Variants of a minibinder against an MBL fold metallo-hydrolase

The target is an MBL fold metallo-hydrolase: MTRELAPGVWLLDVGLIPPLATNAFLLDGREAPDDGSDGPVTLVDTGLWYNRPTLLGELADAGYEATDVDRVCMTHYDLDHVTGLGRLVDAGFEGPVHMGRRDVELVRGEWDPPLLHHKGAFHRVARRLYDFDGVDLRPVDHGDRFAGLTAFHTPGHNHGHTVFVHEGLSVACLGDLVWEQDGRLTPPFWLDSYEMRAIHESIRRFDREAPEFEVAAVAHGTPFVSGGRGAVRGLVDAL

The starting design is a 73-residue minibinder: SEEPFLRRLLGGMAVVIRRSQDPDVHKLARVYLLMLRKAVADHPESEPSMVRLIDASIRFNEREFERKFPGQR

Modelled complex:
Amino acid sequence: MTRELAPGVWLLDVGLIPPLATNAFLLDGREAPDDGSDGPVTLVDTGLWYNRPTLLGELADAGYEATDVDRVCMTHYDLDHVTGLGRLVDAGFEGPVHMGRRDVELVRGEWDPPLLHHKGAFHRVARRLYDFDGVDLRPVDHGDRFAGLTAFHTPGHNHGHTVFVHEGLSVACLGDLVWEQDGRLTPPFWLDSYEMRAIHESIRRFDREAPEFEVAAVAHGTPFVSGGRGAVRGLVDAL
Amino acid sequence: SEEPFLRRLLGGMAVVIRRSQDPDVHKLARVYLLMLRKAVADHPESEPSMVRLIDASIRFNEREFERKFPGQR
Repeated sequence: MTRELAPGVWLLDVGLIPPLATNAFLLDGREAPDDGSDGPVTLVDTGLWYNRPTLLGELADAGYEATDVDRVCMTHYDLDHVTGLGRLVDAGFEGPVHMGRRDVELVRGEWDPPLLHHKGAFHRVARRLYDFDGVDLRPVDHGDRFAGLTAFHTPGHNHGHTVFVHEGLSVACLGDLVWEQDGRLTPPFWLDSYEMRAIHESIRRFDREAPEFEVAAVAHGTPFVSGGRGAVRGLVDAL
Repeated sequence: SEEPFLRRLLGGMAVVIRRSQDPDVHKLARVYLLMLRKAVADHPESEPSMVRLIDASIRFNEREFERKFPGQR
């Protein structure tokens, strides 16, 4: 169910079944105090290609068409985050797609994840089927700033996992750095991750470096509409 | 127990498997499920029921693939 969490911050509920429903987020930077106006509409993640509700349907309920989206930011290369892009492109999206450098390198075959890790073996197969062909795919590094966003490299779930923070809109799009369960942030499921120790380190680093934000936009679970920064700090204290 | 998280993951995969019209989705699902099975079987703290759940998901994917694409591999 599409929902405006804060001015210009839209939850797109593009999942199949909770808790594996995947949230995507539309960020309309025109609602930020210091609107830069340089392509202010960002979609963070795209869900899975077989979602109900559909990505395009959720966008339309928020009042946006695919052609209104200036760019996509992918938190990481997993199929429940990236494969909805095809639907968006078919409907007229033409902007760049940003993703963490190590995941861009993975998709392009420039870097190979560990073959003996189940996720690594999966990614080696998956990138032959879902490779962003025909898309302006741009790598992102820690500290990069664009369109009101700051990128934070947060490896562990994926090697190129990235959190995007929009300070003007007061939102952190956390991807799978954390999940939400029962009103609390938790680390993601170990079976779905490369290395849990790296995730814990990334959560701690993010807590040390992140600006203030109210909305914790989690990909799995219920987003925090307020107090999101404190929820991250609370998780760190529990690690 | 992590079994509830696994049930949810496998349940979501089952919906994708049932609804897919792309034989490559079934091939990808098979690779992923086999690698999940190995990871769970090799993990010292895993519950035995988790392997059984993954095996059921593998069989479901195989049945759906054969139903939708008879004679393909």

All structures and effects on binding described here are computed, reflecting how a structure prediction model judges the interface, and none is measured.

The first variant makes two changes in the binder's second helix, L28→V and Y32→F. L28 lies against the target's L79, F122, V125, A126 and L129, while Y32 touches target F122 and hydrogen-bonds to D192. Predicted affinity falls sharply, and the binder can no longer be placed with confidence. Valine has less reach into the hydrophobic patch and phenylalanine lacks the bonding hydroxyl, so either could be responsible. The starting sequence remains the working design.

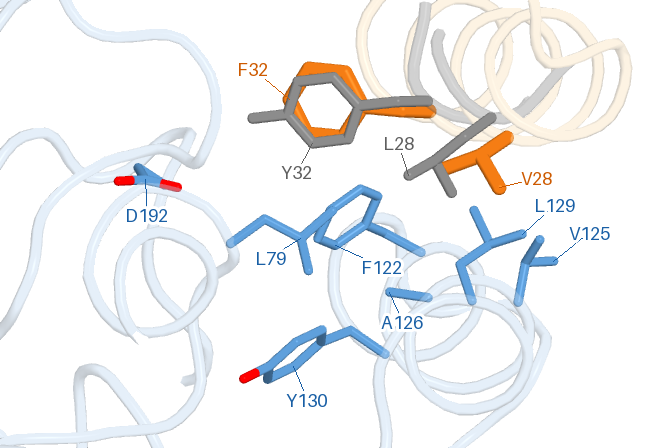
L28→V and Y32→F near target L79, F122, V125, L129 and D192, with old side chains in gray, new ones in orange and target residues in blue. Each close-up shows one of several predicted models, with close polar atoms joined by dashes; only those that persist from model to model count as bonds in the text.

The next variant pairs F5→P with R19→V in the first helix. F5 rests on target Q181 and F189, and R19 only grazes target Y50 and R52. Predicted binding is about the same, and neither change is kept. P5 meets target W179 and F189, and V19 meets W49 and Y50. Small nonpolar residues may be adequate against these aromatic surfaces, or the two effects may cancel.

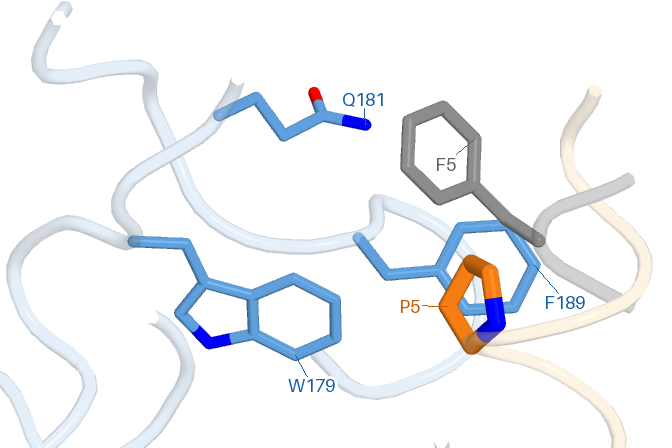
F5→P beside target W179, Q181 and F189.

D24→E and A39→S come together, at opposite ends of the second helix, where D24 contacts target L129 and A39 contacts target H118. The modelled interaction gets stronger, and both changes enter the working design. E24 lies against target R128, while S39 hydrogen-bonds to H118 and touches W190. The binder also shifts, bringing its L9 onto target F189, L191 and D192, while its F5, V15 and L28 leave target Q181, L16 and L129, respectively. The longer acid or the new hydroxyl could favor this seating, but this variant does not separate them.

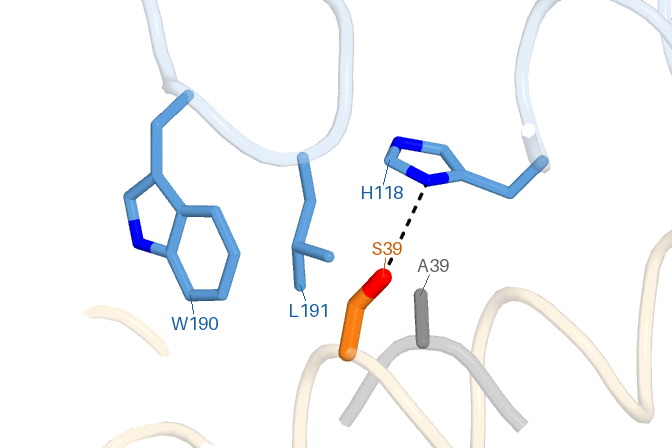
A39→S with target H118, W190 and L191.

Y32→I replaces a ring in the middle of the second helix that now sits against target H118, A121 and F122. Predicted binding is much weaker, with no reliable placement of the binder, so tyrosine stays. A shorter, branched side chain probably cannot cover this face of the target helix as a broad ring does.

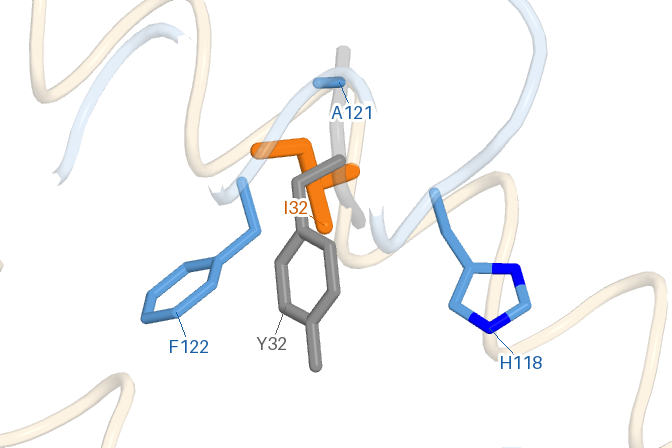
Y32→I facing target H118, A121 and F122.

E24→D shortens the acid that lies along target R128, restoring the starting residue while leaving the binder's S39 in place. Predicted affinity decreases greatly, and glutamate is retained. D24 forms a salt bridge with R128, but binder L9 loses target F189 and binder L28 loses target R124. With the charge unchanged, the likely issue is length: a shorter acid may reach the arginine only at a cost to packing elsewhere. This points to E24 as an important part of the earlier paired gain.

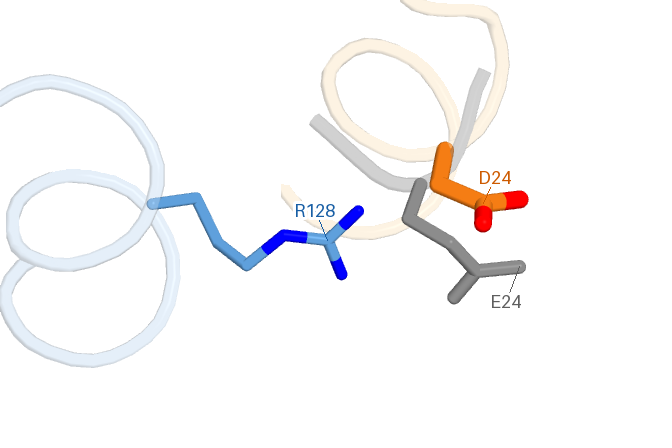
E24→D next to target R128.

In the first helix, M13→W enlarges a residue that only brushes target F122 and V125. The modelled interaction gets far weaker, and the change is dropped. Tryptophan makes fuller contact with both residues, but binder L9 comes away from target F189 and D192. The bulky ring plausibly props the helix away from its other contacts.

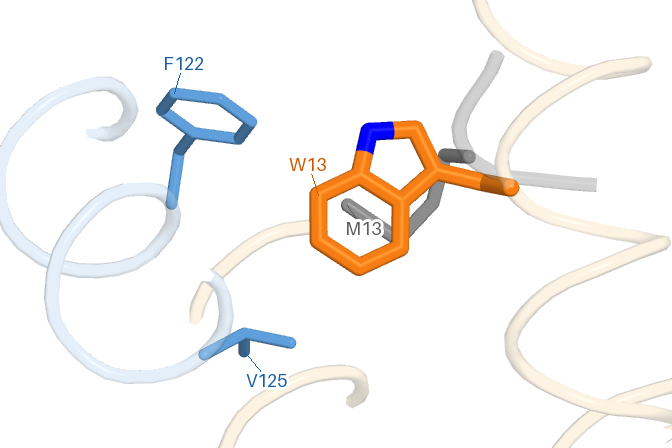
M13→W alongside target F122 and V125.

Another variant combines M35→K in the second helix with H43→L in the loop after it. M35 lies across target L116, H117 and H118, and H43 leans on target W190. A large fall in predicted affinity follows, and neither change is carried forward. No trustworthy bound arrangement emerges. The cost could come from partly burying a lysine charge, from losing the histidine ring against tryptophan, or from both.

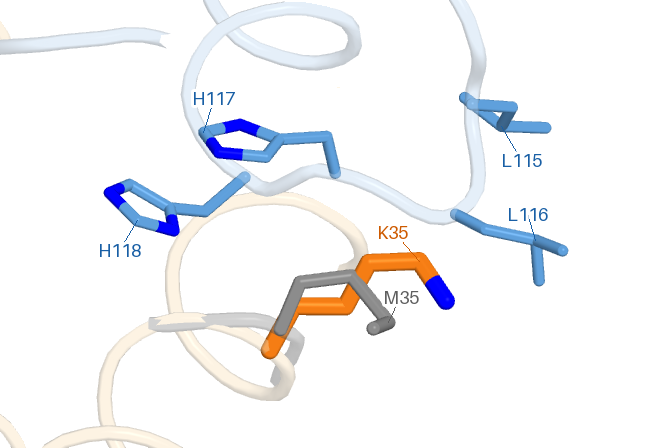
M35→K near target L115, L116, H117 and H118.

E24→T puts a short, neutral side chain in place of the glutamate that contacts target R128. Predicted binding is far weaker and the binder's position becomes uncertain, so E24 stays. Threonine and aspartate both lack glutamate's reach, which supports length as a requirement, and losing the charge may add to the cost here.

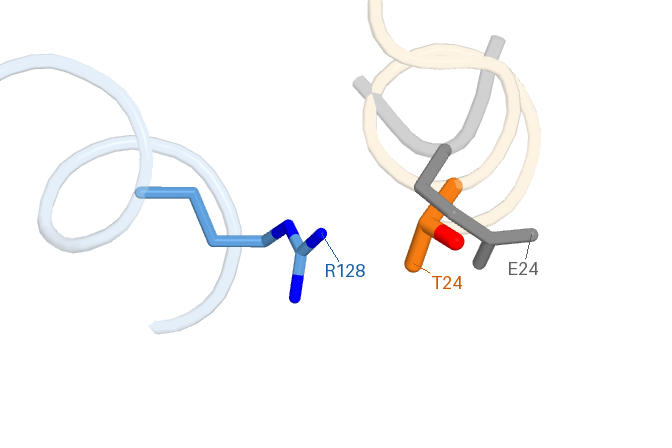
E24→T with target R128.

M35→V, made alone, shortens the side chain that spans target L116, H117 and H118. Predicted affinity rises substantially, and valine joins the working design. It touches the same target residues, while binder M13 settles onto target V125 and binder R8 loses contact with target L20. A compact hydrophobic group may let the helices seat better, and it has less flexibility to give up on binding than methionine.

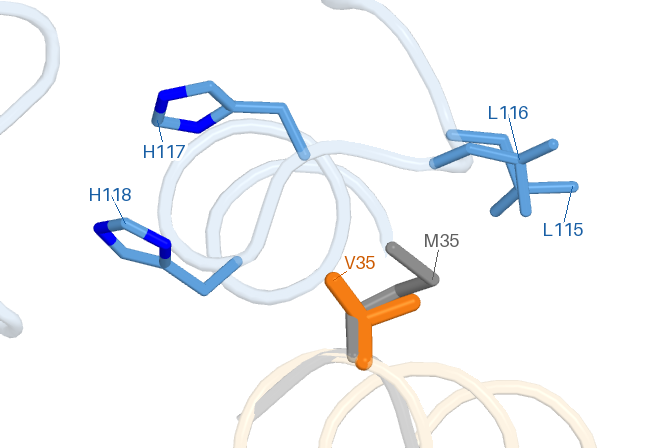
M35→V against target L115, L116, H117 and H118.

F5→Y adds a hydroxyl to the first-helix ring that now rests on target W179 and F189. Predicted affinity is essentially unchanged, and phenylalanine remains. Tyrosine keeps those contacts and adds a hydrogen bond to target Q181. That bond probably does little more than replace the ones both groups would make with water.

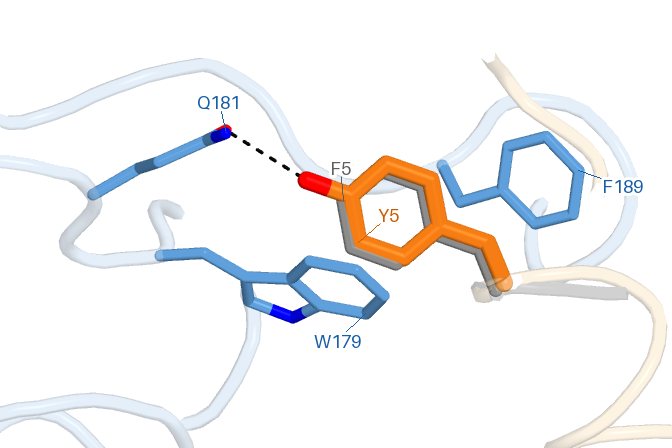
F5→Y among target W179, Q181 and F189.

L9→K and V35→H alter both helices at once. L9 sits on target F189, L191 and D192, and V35 on target L116, H117 and H118. The modelled interaction becomes much weaker, and both changes are set aside. K9 forms a salt bridge with D192 but gives up the hydrophobic contacts, while H35 hydrogen-bonds to the L116 backbone and loses H117. Binder L6, M13 and V25 also part from target F189, V125 and R128, respectively. The new polar bonds apparently fail to repay the lost packing, though neither change can be singled out.

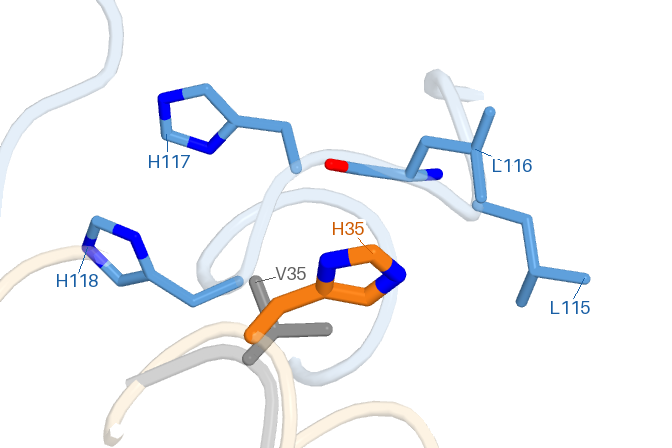
V35→H beside target L115, L116, H117 and H118.

F5→L exchanges the ring against target W179 and F189 for an aliphatic side chain. Predicted binding holds about level, leaving the working design as it is. Leucine reaches the same partners. Together with the tyrosine and proline variants, this suggests that the site accepts nonpolar contact of several shapes.

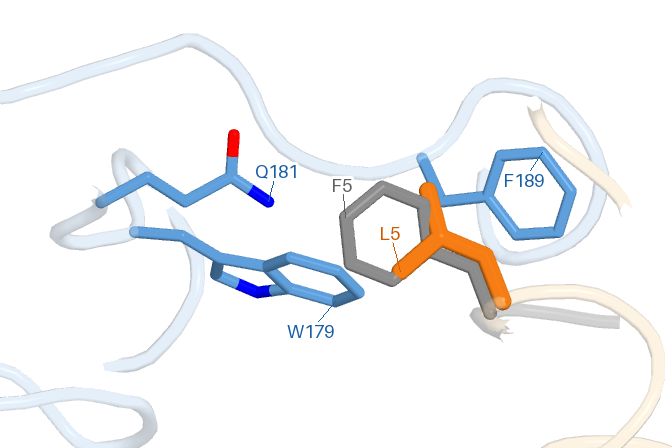
F5→L near target W179, Q181 and F189.

A29→L extends a second-helix residue that is only just in contact with target V125. Predicted affinity falls steeply, so alanine is kept. Leucine presses on V125, but binder L9 leaves target F189. Binder R8 regains target L20 while losing its hydrogen bonds to the target's P19 backbone and H220. The added bulk seems to displace the binder enough to disturb the other helix.

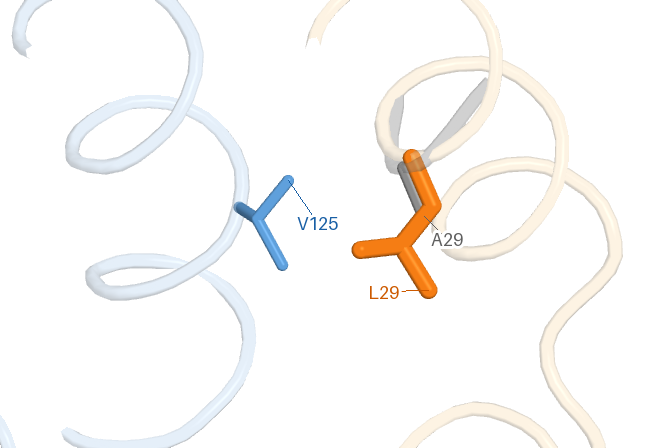
A29→L opposite target V125.

L9→Y places a larger, aromatic residue where leucine contacts target F189, L191 and D192. The result is a large decrease in predicted affinity, and leucine stays. Tyrosine keeps these partners and hydrogen-bonds to D192. However, binder L6 loses target F189, and binder R8 loses its salt bridge to target D80 and its hydrogen bond to H220. The ring likely takes up room that its neighbors need to reach the target.

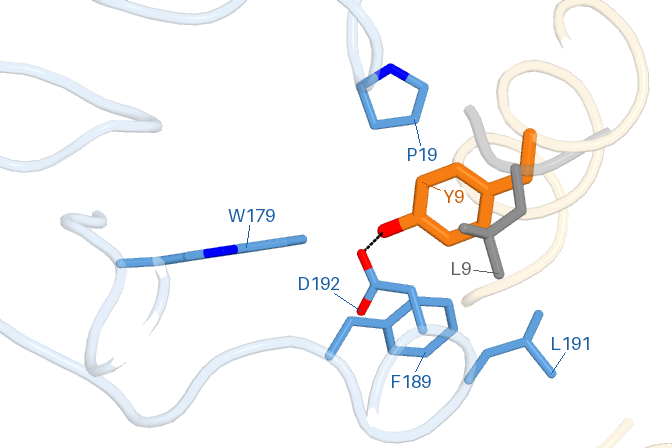
L9→Y surrounded by target P19, W179, F189, L191 and D192.

G12→W adds a large side chain in the first helix, where glycine makes only glancing contact with target L20. Predicted binding is much weaker, and the working design keeps glycine. Tryptophan touches target L20, D80 and F122, while binder L6 loses target F189. The contacts alone do not explain so large a loss, though crowding or burial of the charged D80 may contribute.

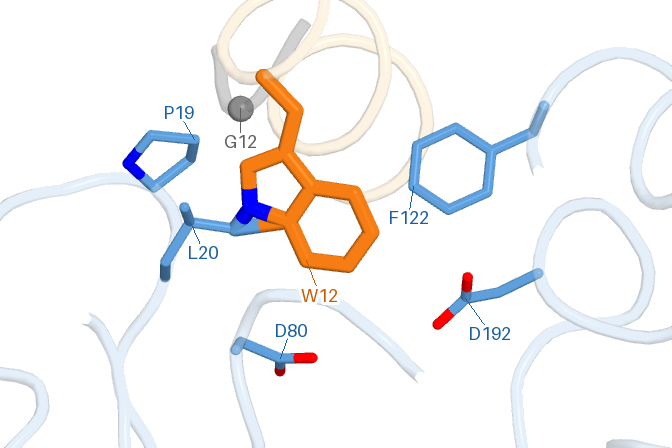
G12→W with target P19, L20, D80, F122 and D192.

L36→S puts a small polar residue in the second helix, where leucine lies against target L191. Predicted affinity increases, and the change is carried forward. Serine still touches L191, and binder V40 gains contact with target W190. Removing bulk probably lets this end of the helix fit more closely against the target loop.

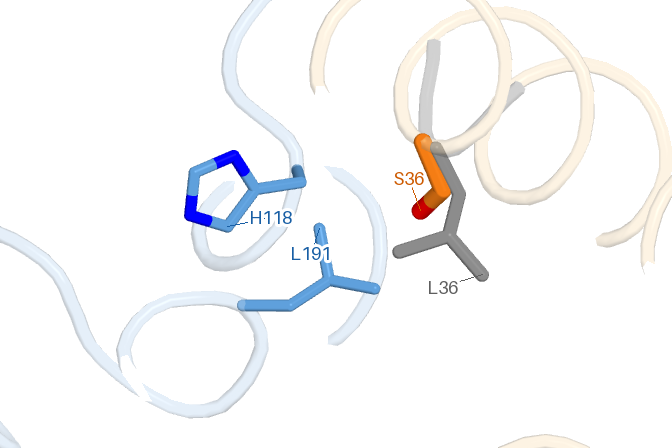
L36→S near target H118 and L191.

R8→K keeps a positive charge in the first helix but changes the group that carries it. R8 forms salt bridges with target D80 and D192, hydrogen-bonds to H220 and the P19 backbone, and lies against P19 and L20. The modelled interaction is about as strong as before, and arginine is retained. Lysine merely skims target L20. The contacts do not explain this tolerance, which cautions against blaming the A29→L and L9→Y outcomes on the lost R8 bonds alone.

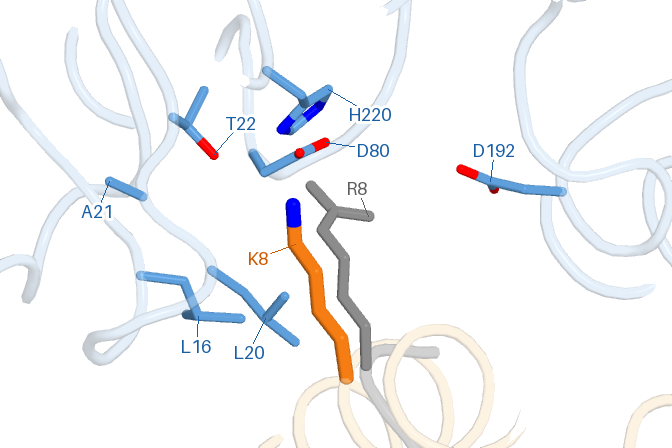
R8→K among target L20, D80, D192 and H220.

The best design carries D24→E, M35→V, L36→S and A39→S, with a confidently modelled interface and much stronger predicted binding than the start: SEEPFLRRLLGGMAVVIRRSQDPEVHKLARVYLLVSRKSVADHPESEPSMVRLIDASIRFNEREFERKFPGQR

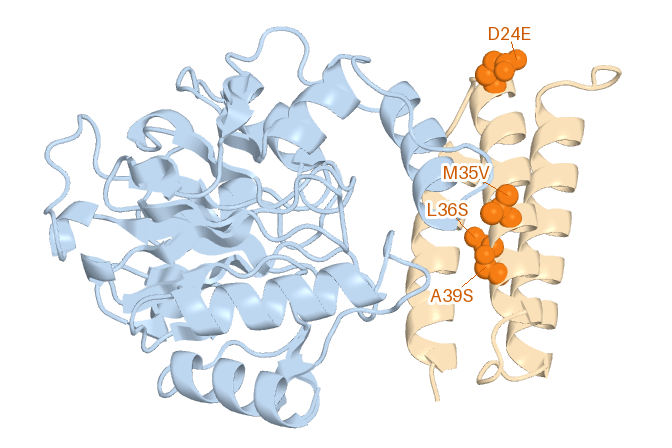
The whole final complex, with the target in pale blue, the binder in pale orange and the side chains that differ from the start as orange spheres.

The predictions favor a binder that lays two helices across the target's helical face from H118 to L129 and its loop from F189 to D192. Against the target helix, they favor the reach of glutamate at binder position 24, beside R128, and tyrosine at 32, against H118, A121 and F122. Leucine at 28 also contacts this face, though it is never changed alone. The clearest gain in predicted affinity from a single change comes with a compact, nonpolar valine at 35, against target L116, H117 and H118.

Against the target loop, the predictions favor leucine at binder position 9 and a small serine at 36. Serine at 39 links target H118 and W190, but has no separately shown benefit. Binder position 5 accepts phenylalanine, tyrosine or leucine, and position 8 accepts either arginine or lysine.

The changes to avoid, by these predictions, are shortening binder residue 24, replacing the ring at 32 with isoleucine, and adding bulk at 9, 12, 13 or 29. Light contact at a position need not mean there is room to fill, and a new hydrogen bond or salt bridge appears to be worth little when packing is lost elsewhere along the helices.